# Side-chain changes in a minibinder for an IrrE N-terminal-like domain

The binder covers a surface of an IrrE N-terminal-like domain-containing protein that is made of short strands, the loops around them and parts of nearby helices. This surface combines hydrophobic side chains with exposed arginines and an open strand edge.

Target sequence: MIDALIAEAEARGFNVRWHRGGPKAAWIPTRNIVTVRVGMDDATTLCALAHELGHAHYGDPPGHHGAHELRADRFAARLLVSPAEYAAAEALYGPQLSLIAHELGVTVKVLKTWITLYERTAA

Starting binder, 76 residues: GISIEEFIEKFEEVQEIVLEKYGREDLMVDLSDKDEESVLAKFLNFVKSFEEEDLDGEIFDQIVKLLYEKDFMNAI

Computed backbone of the complex, before any changes:
Amino acid sequence: MIDALIAEAEARGFNVRWHRGGPKAAWIPTRNIVTVRVGMDDATTLCALAHELGHAHYGDPPGHHGAHELRADRFAARLLVSPAEYAAAEALYGPQLSLIAHELGVTVKVLKTWITLYERTAA
Amino acid sequence: GISIEEFIEKFEEVQEIVLEKYGREDLMVDLSDKDEESVLAKFLNFVKSFEEEDLDGEIFDQIVKLLYEKDFMNAI
């Protein structure tokens, strides 16, 4: 999953890099770099990468803006969570979000964001 | 977040590393003007000015940290 996401990002002209220490991940618009911290578990790494690719996709400017953060969270959720895979995991574990998130290989935060999006579209 | 004084100190430390390791005197930035907006603009230009091969290892790690600590970038 991570390697495929990196390949897609690079095909779109974004440079994916790794860093030690500091934030989990970051979007550096002056250089078209998305960078991810080494040493995190796979789910955290994947979700951090997808979040920053949301910023890259939309071309978000430097600085911290709540609306841009929400949009990046939604981008990651749509990218990483399949409705069919969610339904199968929920059938297996019930409404136990930490178990579902583990089964789907995403963070609980990304899963909660996805559920909020899904509820908005479910009449 | 860090103070502008602490930011300048760390920015100067990064410049020293760049000069010592890569000899890139052309990337050295005058920080005698301590105006916050001026210093921050100079830092963003500094980041933009690197060759891809110069922006590696310890230098990159420090740049990412400084961008984050001053809220210059969308970071988590």

The binder's second helix and the following loop meet target R31 and R17. Its third helix lies across target H19, P23, I28, I33 and T35, and its last three residues form a strand that pairs with target K24, A25 and W27.

Every complex described here is a computed model, and every outcome is a prediction drawn from such models, not a measurement. Each candidate is made from the running best, initially the starting binder, and compared with it. Residues belong to the binder unless marked as the target's.

Candidate 1 combines F60T and N74F. F60 rests against target R17, H19, I28, I33 and T35, while N74 pairs with target W27, touches target H55 and hydrogen-bonds to the backbone of target P61. The pair is predicted to be severely damaging. No reliable binding pose emerges. A shrunken central side chain or a lost polar contact could each be responsible.

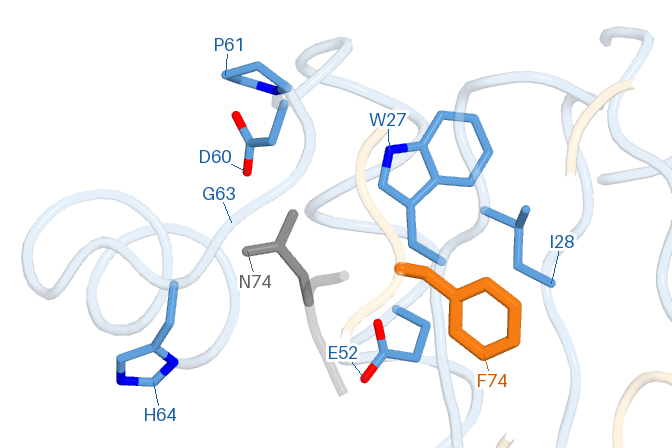
N74F laid onto the earlier pose near target W27, P61 and G63, with the old side chain gray, the new one orange and target residues blue. Dashes in these pictures mark polar contacts in a single prediction; the description keeps to bonds found in a majority of the models.

Candidate 2 makes the loop changes F50K and L55I. F50 hydrogen-bonds through its backbone to target R31; L55 does the same with target R17 and also leans on target R31. These changes are predicted to be highly damaging. The binder cannot be placed with confidence, possibly because the loop loses the shape that presents its backbone to the arginines.

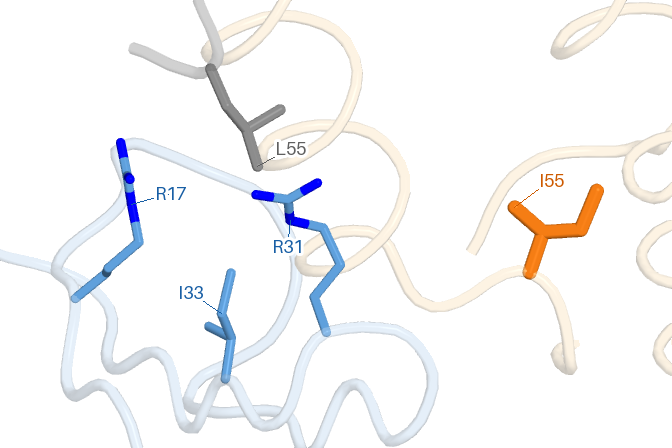
L55I superimposed on the earlier pose, beside target R17, R31 and I33.

Candidate 3 carries F60H, replacing the third-helix ring that sits on the target's strands. The change is predicted to be tolerated, and the running best stays. H60 still touches target R17, H19 and T35 and adds a hydrogen bond to that threonine, but leaves target I28 and I33. A flat ring seems to fit, with the polar bond perhaps offsetting lost hydrophobic contact.

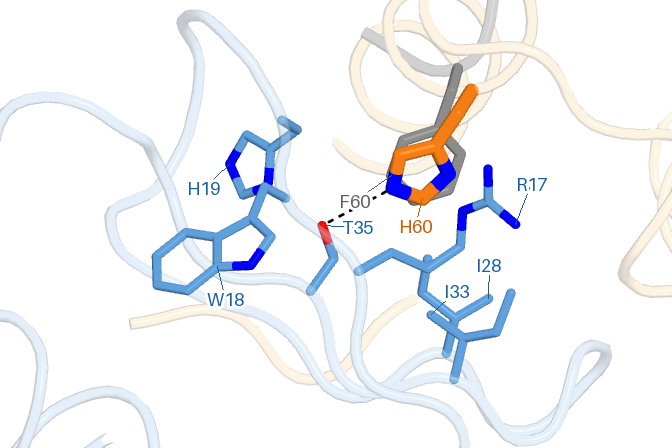
F60H among target R17, H19, I28, I33 and T35.

Candidate 4 introduces V47F in the second helix, where valine touches target R31 and bonds to it through the backbone. This is predicted to be strongly advantageous and becomes the running best. F47 keeps both interactions and also reaches target I28 and T30, although F60 slips off target I28. The larger ring probably covers nonpolar surface beyond valine's reach.

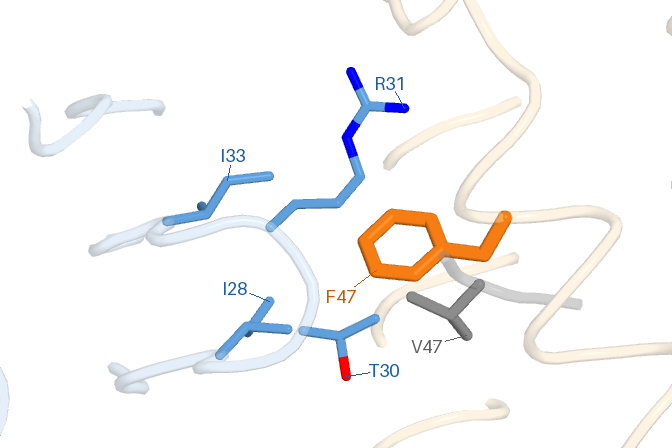
V47F beside target I28, T30, R31 and I33.

Candidate 5 pairs E52D with L67K. Loop residue E52 forms salt bridges with target R17 and R31, and L67 in the third helix lies against target I28. The result is predicted to be very damaging. There is no dependable pose to inspect. Lysine would put a charge beside a hydrophobic side chain, and aspartate has a shorter reach, so either may contribute.

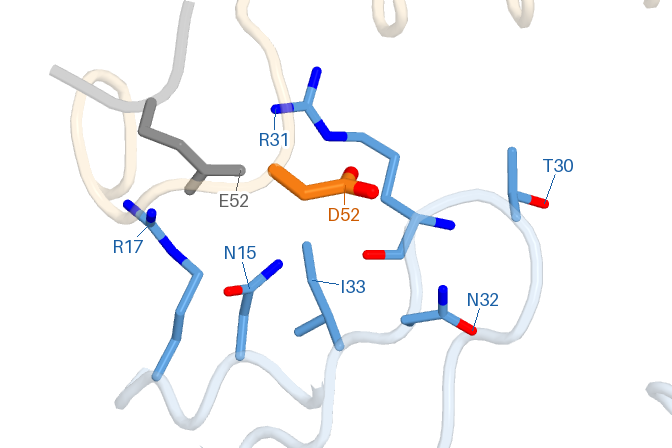
E52D laid onto the earlier pose near target R17 and R31.

Candidate 6 tests F50L, at a loop position whose only link to the target is a backbone hydrogen bond to target R31. Leucine is predicted to be tolerated, and the running best is unchanged. The bond persists, suggesting that it does not need an aromatic side chain.

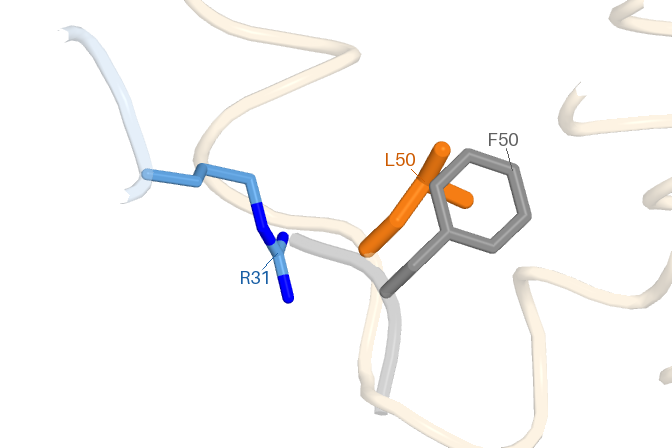
F50L next to target R31.

Candidate 7 joins E52P and F72L. E52 bridges target R17 and R31, whereas loop residue F72 only grazes target I28, P29 and P62. Together they are predicted to be tolerated, and the pair is not adopted. P52 merely brushes the arginines, L72 brushes target P62, and F60 regains target I28. The salt bridges at position 52 appear dispensable in this setting.

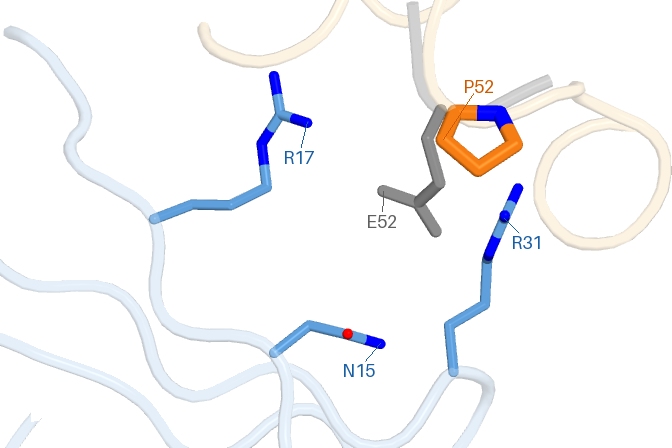
E52P with target N15, R17 and R31.

Candidate 8 contains D61E and D71W. D61 in the third helix touches target R20 and hydrogen-bonds to its backbone; loop residue D71 skims target P62 and G63. The combination is predicted to be severely damaging. The binder adopts a different pose, in which neither new residue holds a consistent contact. The longer side chains may not fit the original arrangement, but their effects cannot be separated.

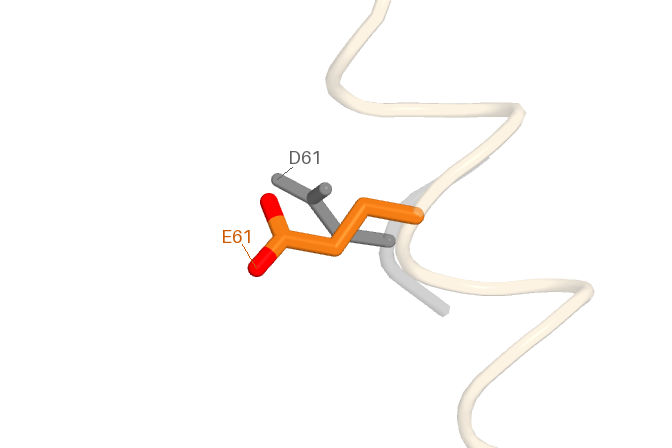
D61E with the old binder laid onto the new pose, and no target residue near enough to draw.

Candidate 9 makes F72L and M73A, just before the terminal strand. F72 has only glancing contacts, while M73 rests on target A26 and I28 and shares a backbone hydrogen bond with target G63. The pair is predicted to be advantageous, and both changes enter the running best. A73 keeps the backbone bond, and F60, V64 and A75 gain contact with target I28, T35 and A26, respectively. Less bulk may let the neighbors settle closer, though neither change earns the credit alone.

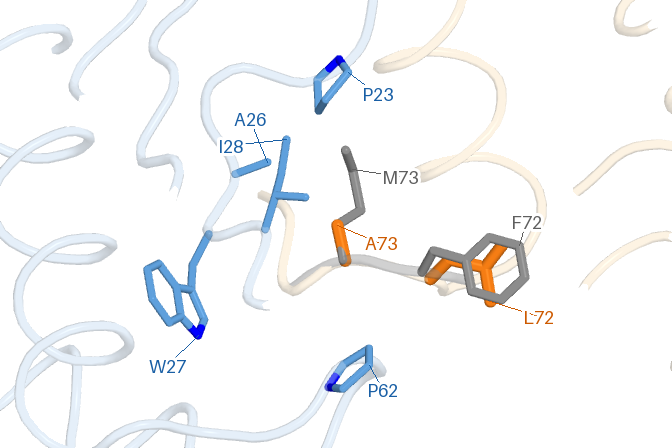
M73A and F72L near target A26, W27, I28 and P62.

Candidate 10 carries D71I. In the running best, D71 makes a backbone-to-backbone hydrogen bond with target G63. This single change is predicted to be highly damaging. No trustworthy pose remains, which a backbone contact alone does not explain. Aspartate may support a turn that the beta-branched, hydrophobic isoleucine disfavors.

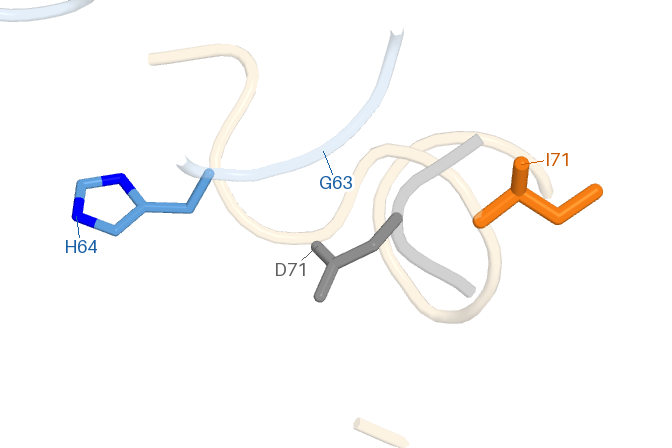
D71I beside target G63 and H64.

Candidate 11 combines F60I and D71E, altering the ring on the target's strands and the residue bonded to target G63. It is predicted to be very damaging. The binder's placement becomes uncertain. Isoleucine lacks the flat face shared by phenylalanine and histidine, and glutamate keeps aspartate's charge but not its geometry; either could matter.

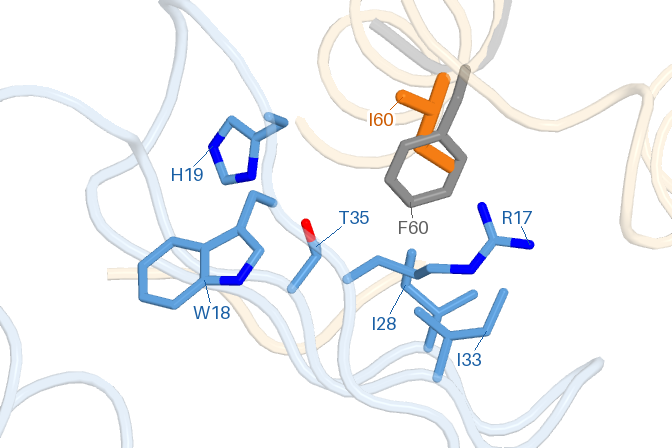
F60I among target R17, H19, I28, I33 and T35.

Candidate 12 brings together L67K and A73M. L67 contacts target I28, and A73 bonds to the backbone of target G63. These changes are predicted to be severely damaging. The model gives no reliable pose. Methionine is compatible with the earlier poses and L67K also appears in candidate 5, so suspicion falls on the lysine, although it is not tested alone.

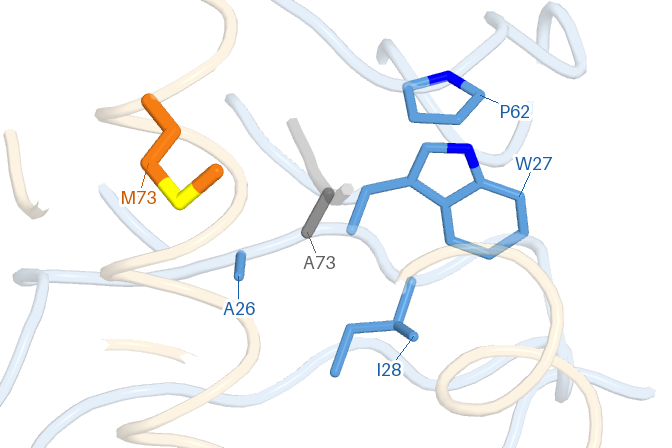
A73M superimposed on the earlier pose near target A26, W27, I28 and P62.

Candidate 13 introduces S49Q at a second-helix position that lightly touches target R31. The change is predicted to be damaging. Q49 finds no lasting contact, and neighboring K48 loses its backbone bond to target R31. The helix end may shift, but that bond also disappears in tolerated candidates 3 and 7, so its loss is an incomplete explanation.

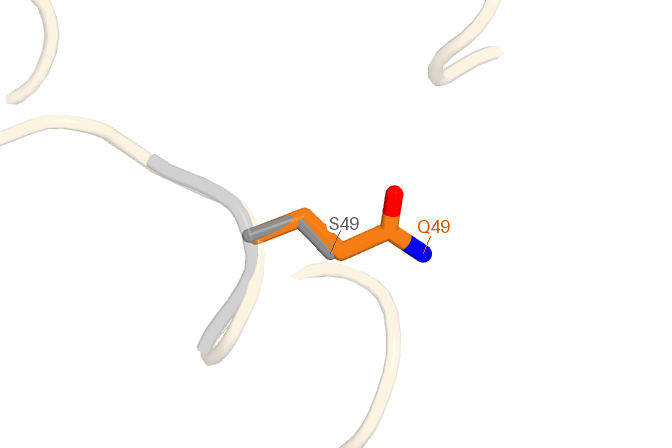
S49Q, with no target residue close enough to show.

Candidate 14 tests L55R, where leucine leans on target R31 and bonds through its backbone to target R17. Arginine is predicted to be highly damaging here. R55 makes no stable contact, F47 and K48 leave target T30, and K48 loses its bond to target R31. Repulsion from the two target arginines is a plausible cause, as is lost leucine packing.

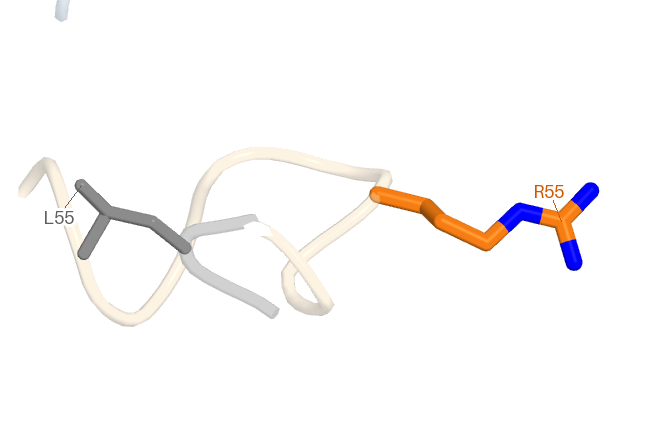
L55R with the old binder laid onto the new pose, and no target residue within drawing range.

Candidate 15 places N74L and A75I in the terminal strand. N74 pairs with target W27, touches target H55 and bonds to the backbone of target P61; A75 sits against target P23 and A26. The pair is predicted to be damaging. L74 keeps the strand pairing and spreads over target D60 to G63, but loses the bond to target P61. I75 leaves target A26, and A73 loses its bond to target G63. Added bulk seems a poor substitute for a close, hydrogen-bonded fit.

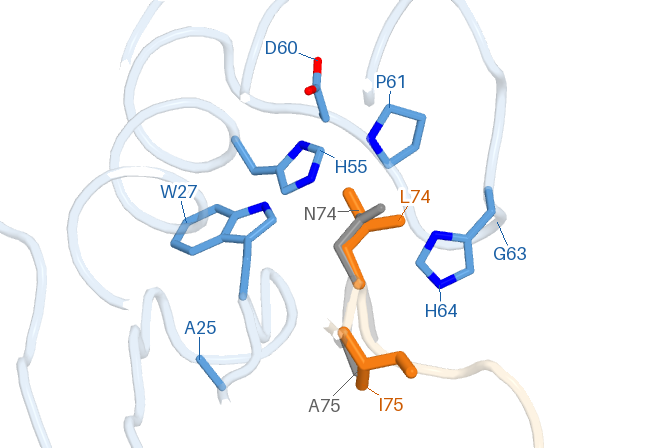
N74L and A75I near target A25, W27, H55 and P61.

Candidate 16 pairs L55I with N74H, changing the leucine at target R17 and R31 and the asparagine at target W27, H55 and P61. The outcome is predicted to be very damaging. I55 keeps its backbone bond but shifts its packing from target R31 to target R17. H74 stays paired but bonds to target G63 instead of target P61, while A73 loses its own bond to that glycine. Either rearrangement could be costly.

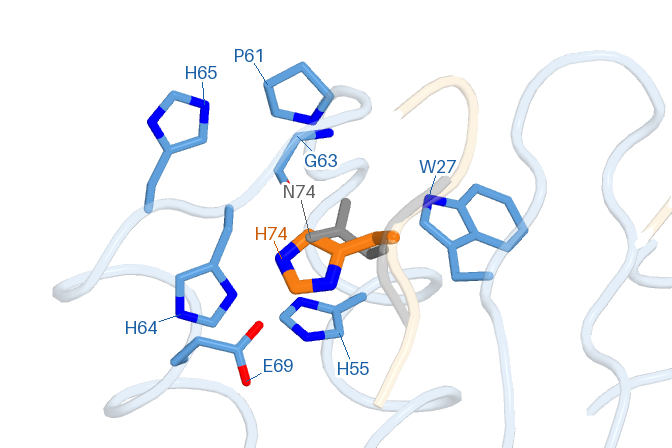
N74H with target W27, H55, P61 and G63.

Candidate 17 combines F50L and G57D. F50 bonds through its backbone to target R31, and G57, early in the third helix, hardly reaches target R20. The pair is predicted to be advantageous and becomes the running best. L50 keeps the backbone bond, and D57 takes over from E52 the salt bridge to target R17. Since F50L alone is neutral in candidate 6, the new acid is the likelier source of the gain.

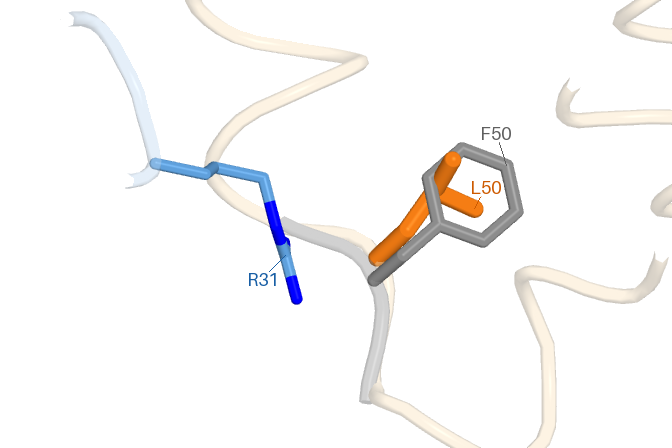
F50L beside target R31.

The best design overall is candidate 17, which carries V47F, F50L, G57D, F72L and M73A. Together these changes are predicted to be strongly advantageous over the start, and the interface is modelled with confidence.

Final binder: GISIEEFIEKFEEVQEIVLEKYGREDLMVDLSDKDEESVLAKFLNFFKSLEEEDLDDEIFDQIVKLLYEKDLANAI

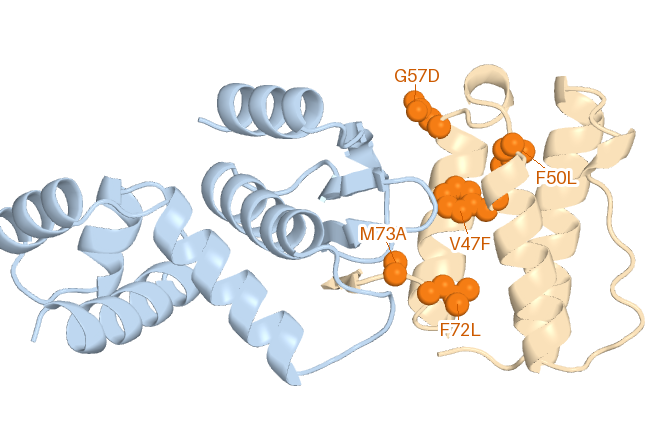
The whole final complex, with the target pale blue, the binder pale orange and side chains that differ from the start as orange spheres.

The predictions favor a binder that covers the hydrophobic surface around target I28. That calls for a large aromatic side chain at 47 and a flat ring at 60, where histidine can stand in for phenylalanine, and probably a nonpolar residue at 67. V64 and Y68 extend the cover to target P23, though neither is varied here. Near target R17 and R31, the preferred arrangement has backbone hydrogen bonds, leucine at 55 and an acid at 57, with more freedom at 50 and 52.

Toward the C-terminus, the models favor aspartate at 71, the smaller leucine and alanine at 72 and 73, and an N74, A75, I76 strand paired with the target's edge. They argue against arginine at 55, isoleucine at 71 and glutamine at 49. On the weaker evidence of paired changes, they also discourage lysine at 67, beta-branched residues at 55 or 60, and bulkier side chains at 74 and 75.